# Designing a minibinder against a Sinosporangium polyketide cyclase family protein

The target is a Sinosporangium protein annotated as polyketide cyclase / dehydrase and lipid transport, and the sequence used may be just one domain of it.

Target sequence: MDSASQGAADLLTGLGQAAVRFGNVGRAVHQAHQPFVRWEPFSRLSRSGVATGMVFVLPDGREVCFEVGVAMDGQGFRVRGEVSDEGERLVELPVSDTANVRECLVVLRAYVGEVTGPARRILDERMAALHEPD

The site combines a helical stretch near the target's N-terminus, from Ser3 to Arg27, with nearby strands and loops, including Glu40 to Ser48 and Met72 to Phe77. All structures here are predictions, and each outcome is computed from their interfaces rather than measured.

Starting binder, 67 residues: MSSSSSSESLSSSEFEEFKRLLRDSFREIAREAGLDVEVDGDGDYIIFYGDAEYLERLYEVLARRLQ

Computed backbone of the complex, before any changes:
Amino acid sequence: MDSASQGAADLLTGLGQAAVRFGNVGRAVHQAHQPFVRWEPFSRLSRSGVATGMVFVLPDGREVCFEVGVAMDGQGFRVRGEVSDEGERLVELPVSDTANVRECLVVLRAYVGEVTGPARRILDERMAALHEPD
Amino acid sequence: MSSSSSSESLSSSEFEEFKRLLRDSFREIAREAGLDVEVDGDGDYIIFYGDAEYLERLYEVLARRLQ
């Protein structure tokens, strides 16, 4: 197996681990607030990069999304992380440049951790607001 | 045999090959695992859906198959 194939496998494995961590956040919020309409992991690949995340569809139809990604449109691996609500970025981590897959995965794992706290808080707030009695 | 490489740039062709391998590996593994994969009309996106425990299993299989 050549070095490019090993790097691709490592990156895909890291994305899977990120998706599991996002799923754990969703599971906790789902249990605390019941119910989401729908929540599911996704992964996107394009010519310019790869991302993985979770989409949570709340009872009012609003979509909250957690996402980390790696842009490869230059000569390196640029790591991103965000939380959005109906496409509006509520949390956006600084873009981090890395030179190789190993460094990229270290930052990616850190960014998953950085995103989950704010993401949990946003989901809790949105769900609590929906369940507020009149 | 050198093990040191603190900041090694990939050539444009190496980068394009890496991206192609990433896409091809993802499609092959997802198809073999029977997971839903959505590809848009120009083939630039692959959207992978599933619950998180199944995705972890998929990526573990991927890592083992590529070693």

This design has no reliable predicted placement on the target. Substitutions are always in the binder, and each variant is built on and compared with the current lead, the best design so far.

## S6L and D44N

Together, S6L and D44N are predicted to be helpful, and the variant becomes the current lead. The binder now has a defined pose, with Asn44, in its second strand, against target Arg47, and Leu6, in a loop, grazing target Asn100 and Arg102. With no earlier pose to compare, neither substitution can take the credit alone.

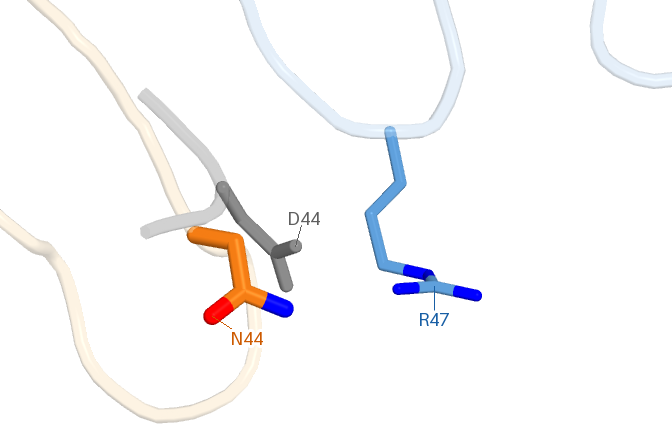
D44N beside target Arg47, with the old side chain gray, the new one orange and target residues blue. Throughout, dashed lines are the polar contacts of just the one model drawn; the text goes by what most predictions agree on, which may be fewer bonds.

## F18L

F18L, in the binder's first helix, outperforms the current lead in silico and is carried forward. Phe18 lies against target Gly7, Ala8, Leu11, Met72, Phe77 and Val101. Leucine gives up Met72 and Val101, keeps the rest and adds Ala4. It probably fits this hydrophobic patch more comfortably than a rigid ring.

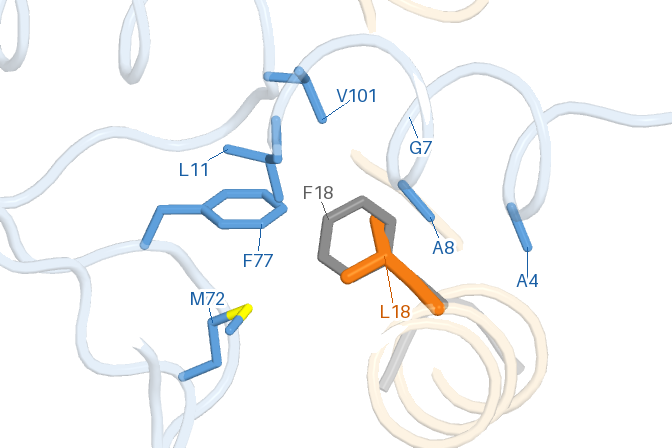
F18L among target Ala4, Gly7, Ala8, Leu11, Met72, Phe77 and Val101.

## L18Y and A52E

L18Y with A52E is expected to reduce affinity sharply and is dropped. The binder can no longer be placed reliably. Tyrosine brings a ring and a hydroxyl to the hydrophobic patch, while glutamate puts a charge where Ala52, in the second helix, meets target Pro41. Either could be responsible.

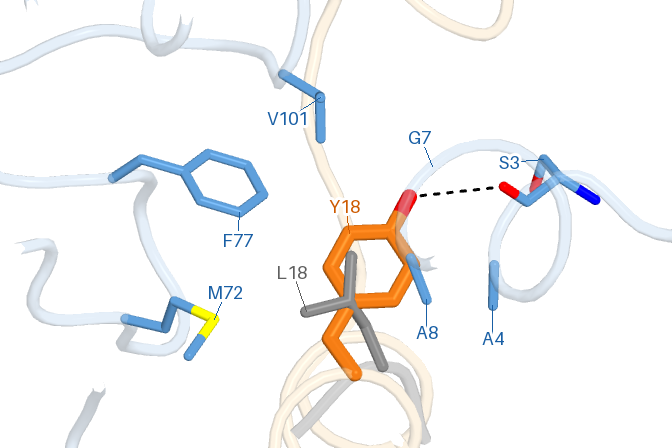
L18Y with target Ser3, Ala4, Gly7, Ala8, Met72, Phe77 and Val101.

## L22S, Y45L and E56L

The variant carrying L22S, Y45L and E56L is far inferior by the score and is rejected. It has no dependable pose. In the current lead, Leu22 nestles against target Ala8, Leu12 and Met72, Tyr45 against Arg44 and Ser46, and Glu56 against Gly16 and Val20. Small, polar serine would plausibly leave a hydrophobic gap, though its effect is not isolated.

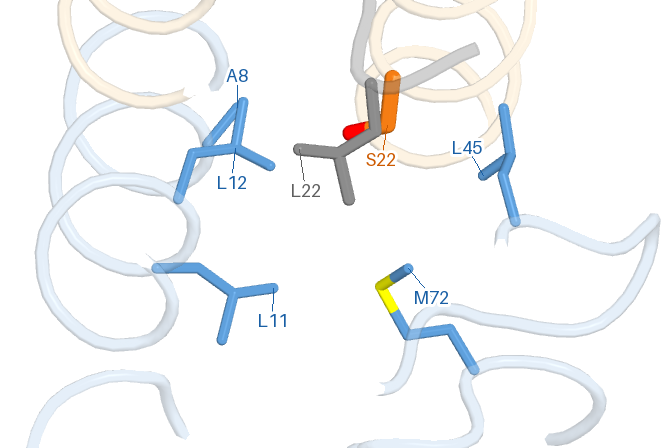
L22S with target Ala8, Leu11, Leu12, Leu45 and Met72.

## L18V and I47D

Combining L18V and I47D underperforms in silico, so the current lead stays. Of leucine's target partners, Val18 keeps only Ala8, suggesting that it is too short. Binder Asp47 adds a salt bridge to target Arg44, but binder Asp36 now sits near the like charge of target Glu40. A new ion pair does not guarantee a net gain.

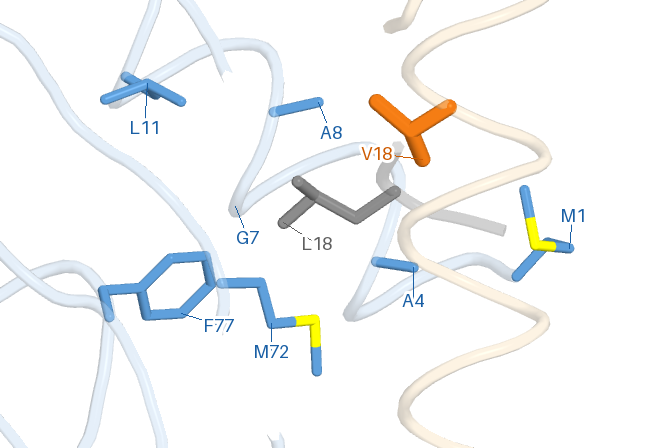
L18V with target Met1, Ala4, Gly7, Ala8, Leu11, Met72 and Phe77.

## F26K and I46F

F26K plus I46F is predicted to be very harmful and is discarded. No trustworthy pose remains. Binder Phe26 covers target Leu12, Ser43, Arg44, Leu45 and Val50, a largely nonpolar surface that probably suits lysine poorly. Binder Ile46 makes a backbone hydrogen bond with target Leu45, which a bulkier side chain might disturb.

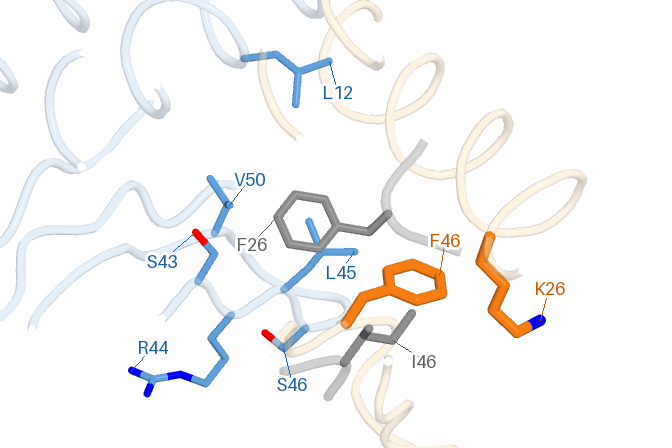
F26K and I46F, laid onto the earlier design's pose, near target Leu12, Ser43 to Ser46 and Val50.

## S9Y, Y59L and A63Q

S9Y, Y59L and A63Q together are expected to reduce affinity, and none is kept. Tyr59, in the binder's second helix, lies across target Leu12, Leu15 and Gly16 and hydrogen-bonds to Ser43, whereas leucine here reaches only Gly16. Tyr9 replaces serine's hydrogen bond to the target Ala99 backbone with packing, and Gln63 loses alanine's contact with target Ala9. Any of these losses may contribute.

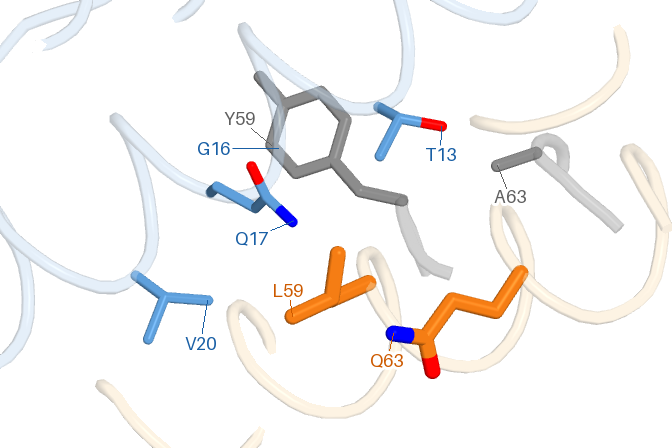
Y59L and A63Q, with the old binder laid onto the new pose, near target Thr13, Gly16, Gln17 and Val20.

## L6I, Y49R and Y59K

With L6I, Y49R and Y59K, the design is inferior by the score and is set aside. The pose shifts. Binder Tyr49 rests on target Glu40, Phe42 and Val55, but arginine only skims Glu40 and Pro41. Lys59 trades tyrosine's contacts for target Val20, and binder Glu53 loses its salt bridge to target Arg27. Position 6 has no lasting contact either way, so the lost rings are the likelier cause.

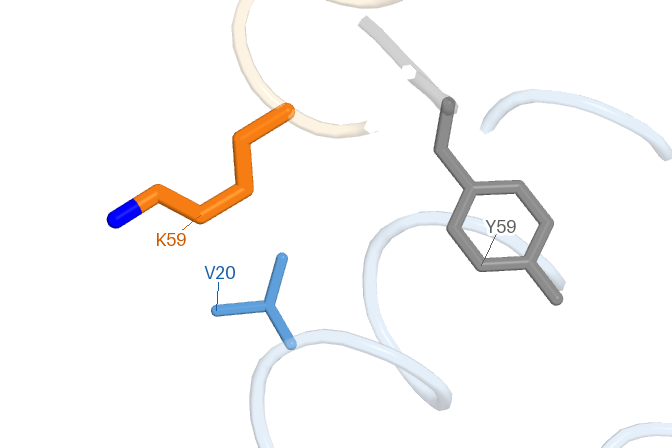
Y59K near target Val20, with the old binder laid onto the new pose.

## L22F

L22F alone underperforms badly in silico and is not adopted. The prediction no longer settles on a pose. Phenylalanine is hydrophobic like leucine, so the likely problem is shape: the space among target Ala8, Leu12 and Met72 seems too tight for a ring.

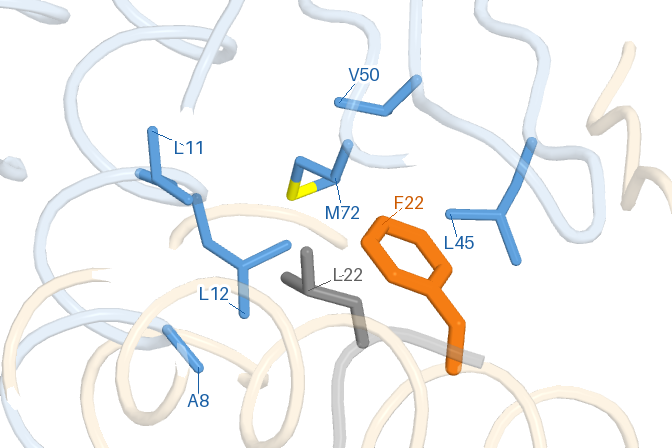
L22F, laid onto the earlier design's pose, among target Ala8, Leu11, Leu12, Leu45, Val50 and Met72.

## S25Y and N44W

The pair S25Y and N44W is predicted to be harmful, leaving the current lead in place. Tyr25 presses on target Leu12 more fully than serine does, while Trp44, like asparagine, only brushes the target strand around Leu45 and Ser46. Binder Tyr49, Glu56 and Ala63 lose contacts, so the added bulk may unsettle the fit elsewhere.

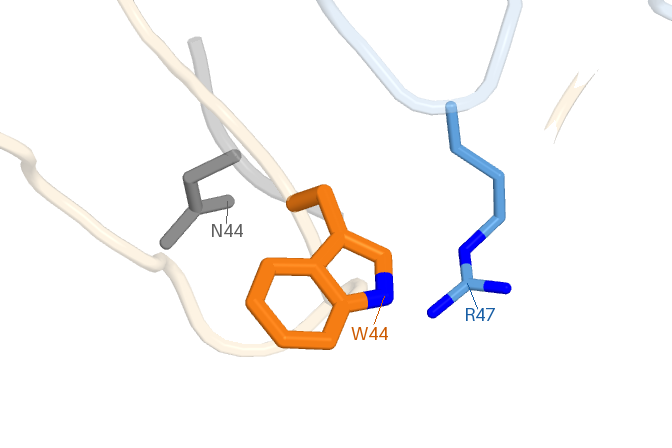
N44W beside target Arg47.

## L6A, G43L and Y59L

Introducing L6A, G43L and Y59L is expected to reduce affinity, and the variant is dropped. Ala6 gains a backbone hydrogen bond with target Arg102, but Leu43 loses the one glycine makes with target Arg47. Leu59 keeps target Leu12, Leu15 and Gly16, yet has no hydroxyl to offer Ser43. Either lost bond could matter.

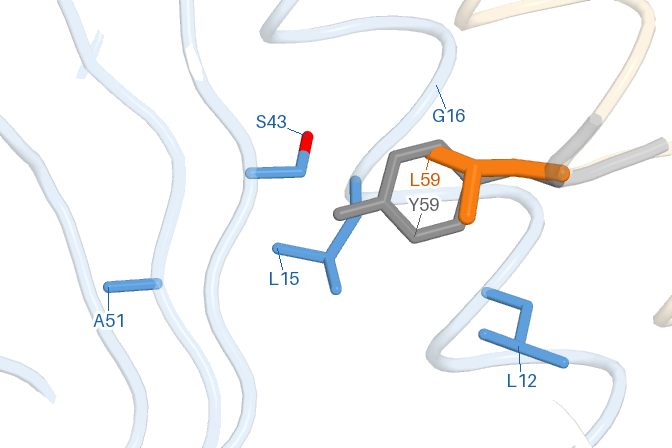
Y59L with target Leu12, Leu15, Gly16, Ser43 and Ala51.

## S7I, L22Y and E53D

S7I, L22Y and E53D give a variant that is far inferior by the score and goes no further. Its placement is unreliable. Isoleucine lacks the hydroxyl that may link binder Ser7 to target Arg102, and aspartate has less reach than Glu53 toward target Arg27. Still, given L22F, the ring at position 22 may be explanation enough.

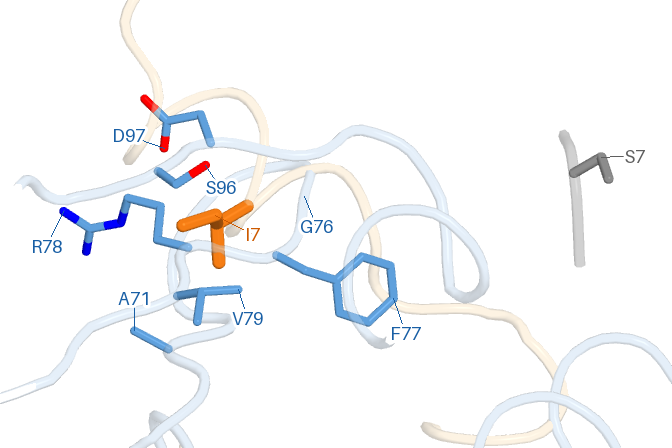
S7I, laid onto the earlier design's pose, near target Ala71, Gly76 to Val79, Ser96 and Asp97.

## S25K

S25K underperforms in silico and is not kept. Binder Ser25 only grazes target Leu12, and lysine finds no stable partner. Binder Tyr45 and Tyr49 lose contacts, and the salt bridge from binder Glu53 to target Arg27 disappears. The local contacts do not explain these distant losses.

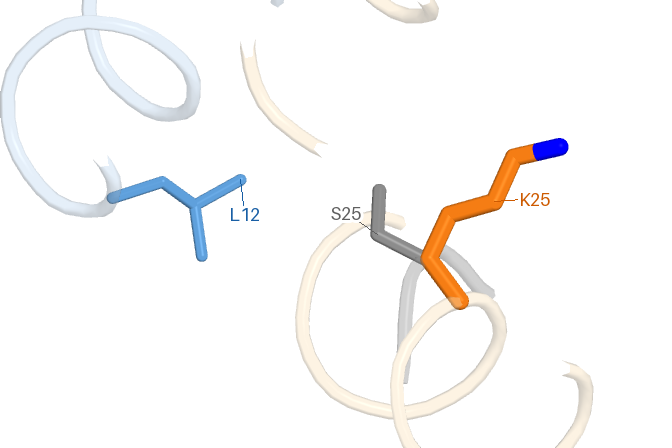
S25K beside target Leu12.

## S7D, L22F and A52W

A variant with S7D, L22F and A52W is predicted to be severely harmful and is rejected. No convincing pose emerges. L22F does this by itself, so little can be learned about aspartate near target Arg102 or tryptophan near target Pro41.

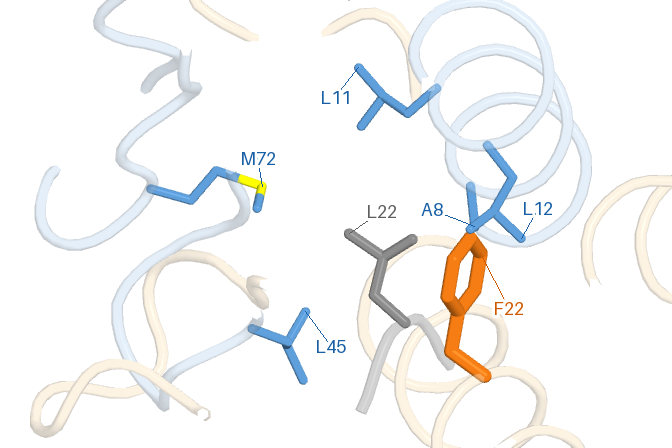
L22F, laid onto the earlier design's pose, with target Ala8, Leu11, Leu12, Leu45 and Met72.

## F15M, G50R and Q67R

F15M, G50R and Q67R are together expected to enhance affinity greatly, and all enter the current lead. Met15 keeps phenylalanine's contacts with target Met72, Gln75, Gly76 and Phe77. Arg50 gives up glycine's backbone hydrogen bond with target Pro41. At the binder's C-terminus, Arg67 still touches target Ala9 and adds a salt bridge to Asp10 and a hydrogen bond to Thr13.

Elsewhere, binder Leu18 reaches target Met72 and binder Asp40 pairs with target Arg44, although binder Ile46 loses its backbone bond to target Leu45. The new charge pairs and methionine's flexibility are plausible contributors, but no substitution is tested separately.

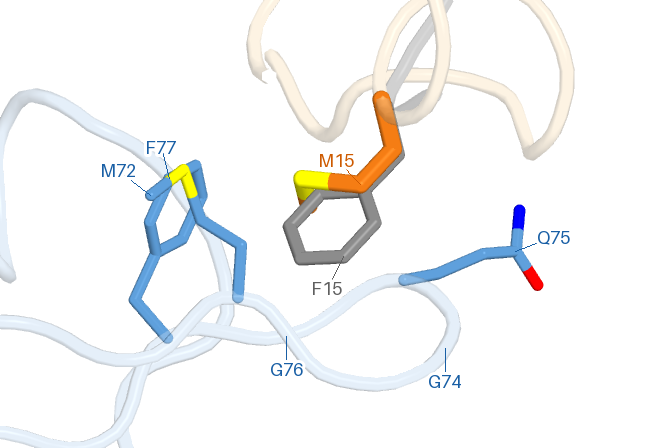
F15M against target Met72, Gly74, Gln75, Gly76 and Phe77.

## I47V and Y59L

Against the current lead, I47V with Y59L underperforms by a wide margin in silico and is discarded. Val47 preserves the backbone hydrogen bond with target Ser43. Leu59 touches target Gly16 and Val20, but loses Leu12, Leu15 and tyrosine's hydrogen bonds to Ser43 and Thr52. That makes position 59 the likelier source of the drop.

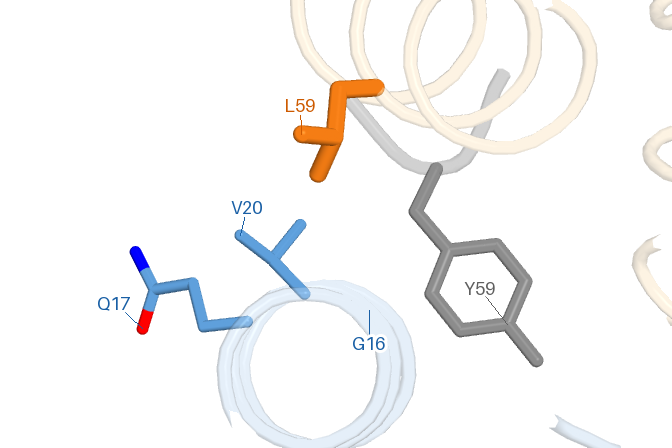
Y59L near target Gly16, Gln17 and Val20, with the old binder laid onto the new pose.

## F26L, N44Y and A52L

F26L, N44Y and A52L jointly are much inferior by the score, and the current lead stands. Leu26 holds target Leu12 and Leu45 but loses Ser43 and Val50, suggesting that it underfills the space. Tyr44 makes only glancing contacts, where asparagine lies against target Arg44 and Ser46. Leu52 settles on target Gly23, while binder Tyr59 loses its hydrogen bond to target Thr52.

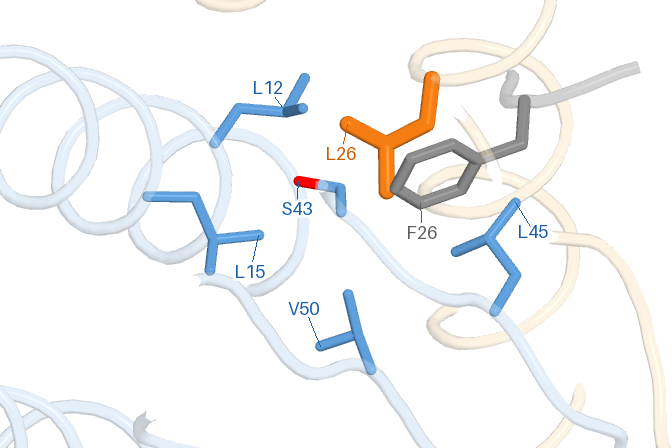
F26L with target Leu12, Leu15, Ser43, Leu45 and Val50.

## Y45N

Y45N is predicted to be harmless but brings no clear gain, so Tyr45 stays. Both residues lie against target Leu45 and form a backbone hydrogen bond with it. This strand position apparently works mainly through its backbone.

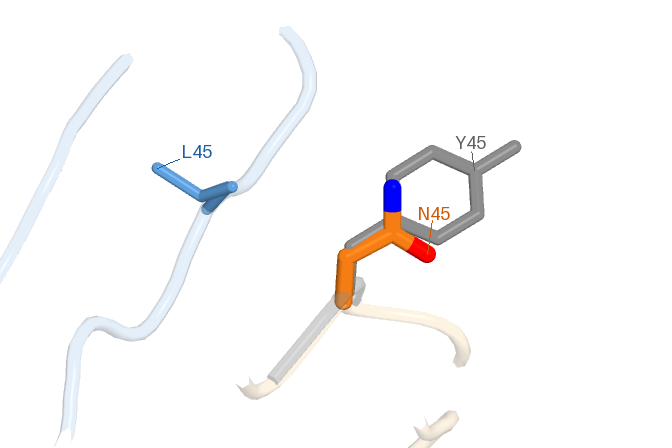
Y45N beside target Leu45.

## The final design

The best design carries S6L, F15M, F18L, D44N, G50R and Q67R. It is far superior to the start by the score, and its interface is predicted with confidence.

Final sequence: MSSSSLSESLSSSEMEELKRLLRDSFREIAREAGLDVEVDGDGNYIIFYRDAEYLERLYEVLARRLR

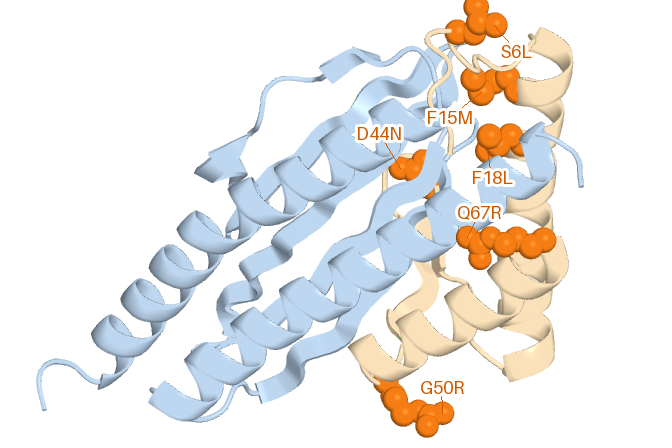
The final complex, with the target pale blue, the binder pale orange and side chains that differ from the start as orange spheres.

## What this target wants from a binder

The predictions favor well-sized hydrophobic side chains along the binder's first helix: Met15 by target Met72 and Phe77, Leu18 by Ala8 and Leu11, Leu22 by Ala8 and Leu12, and Phe26 by Leu45 and Val50. The leucines have the most direct support, each from a single substitution.

They also favor an intact second strand, with binder positions 45, 47 and 49 making backbone hydrogen bonds to target Leu45, Ser43 and Pro41. Position 45 tolerates asparagine. On the second helix, Tyr59 supplies both a ring for packing and a hydroxyl for target Ser43 and Thr52. Every variant replacing it fares worse, although each has other changes too. Complementary charges complete the modelled interface: binder Asp40, Glu53 and Arg67 pair with target Arg44, Arg27 and Asp10.

The predictions argue against rings at positions 18 and 22 and lysine at 25. More tentatively, they disfavor shrinking positions 18 or 22, replacing Phe26 or Tyr49, and adding bulk at 44 or 52.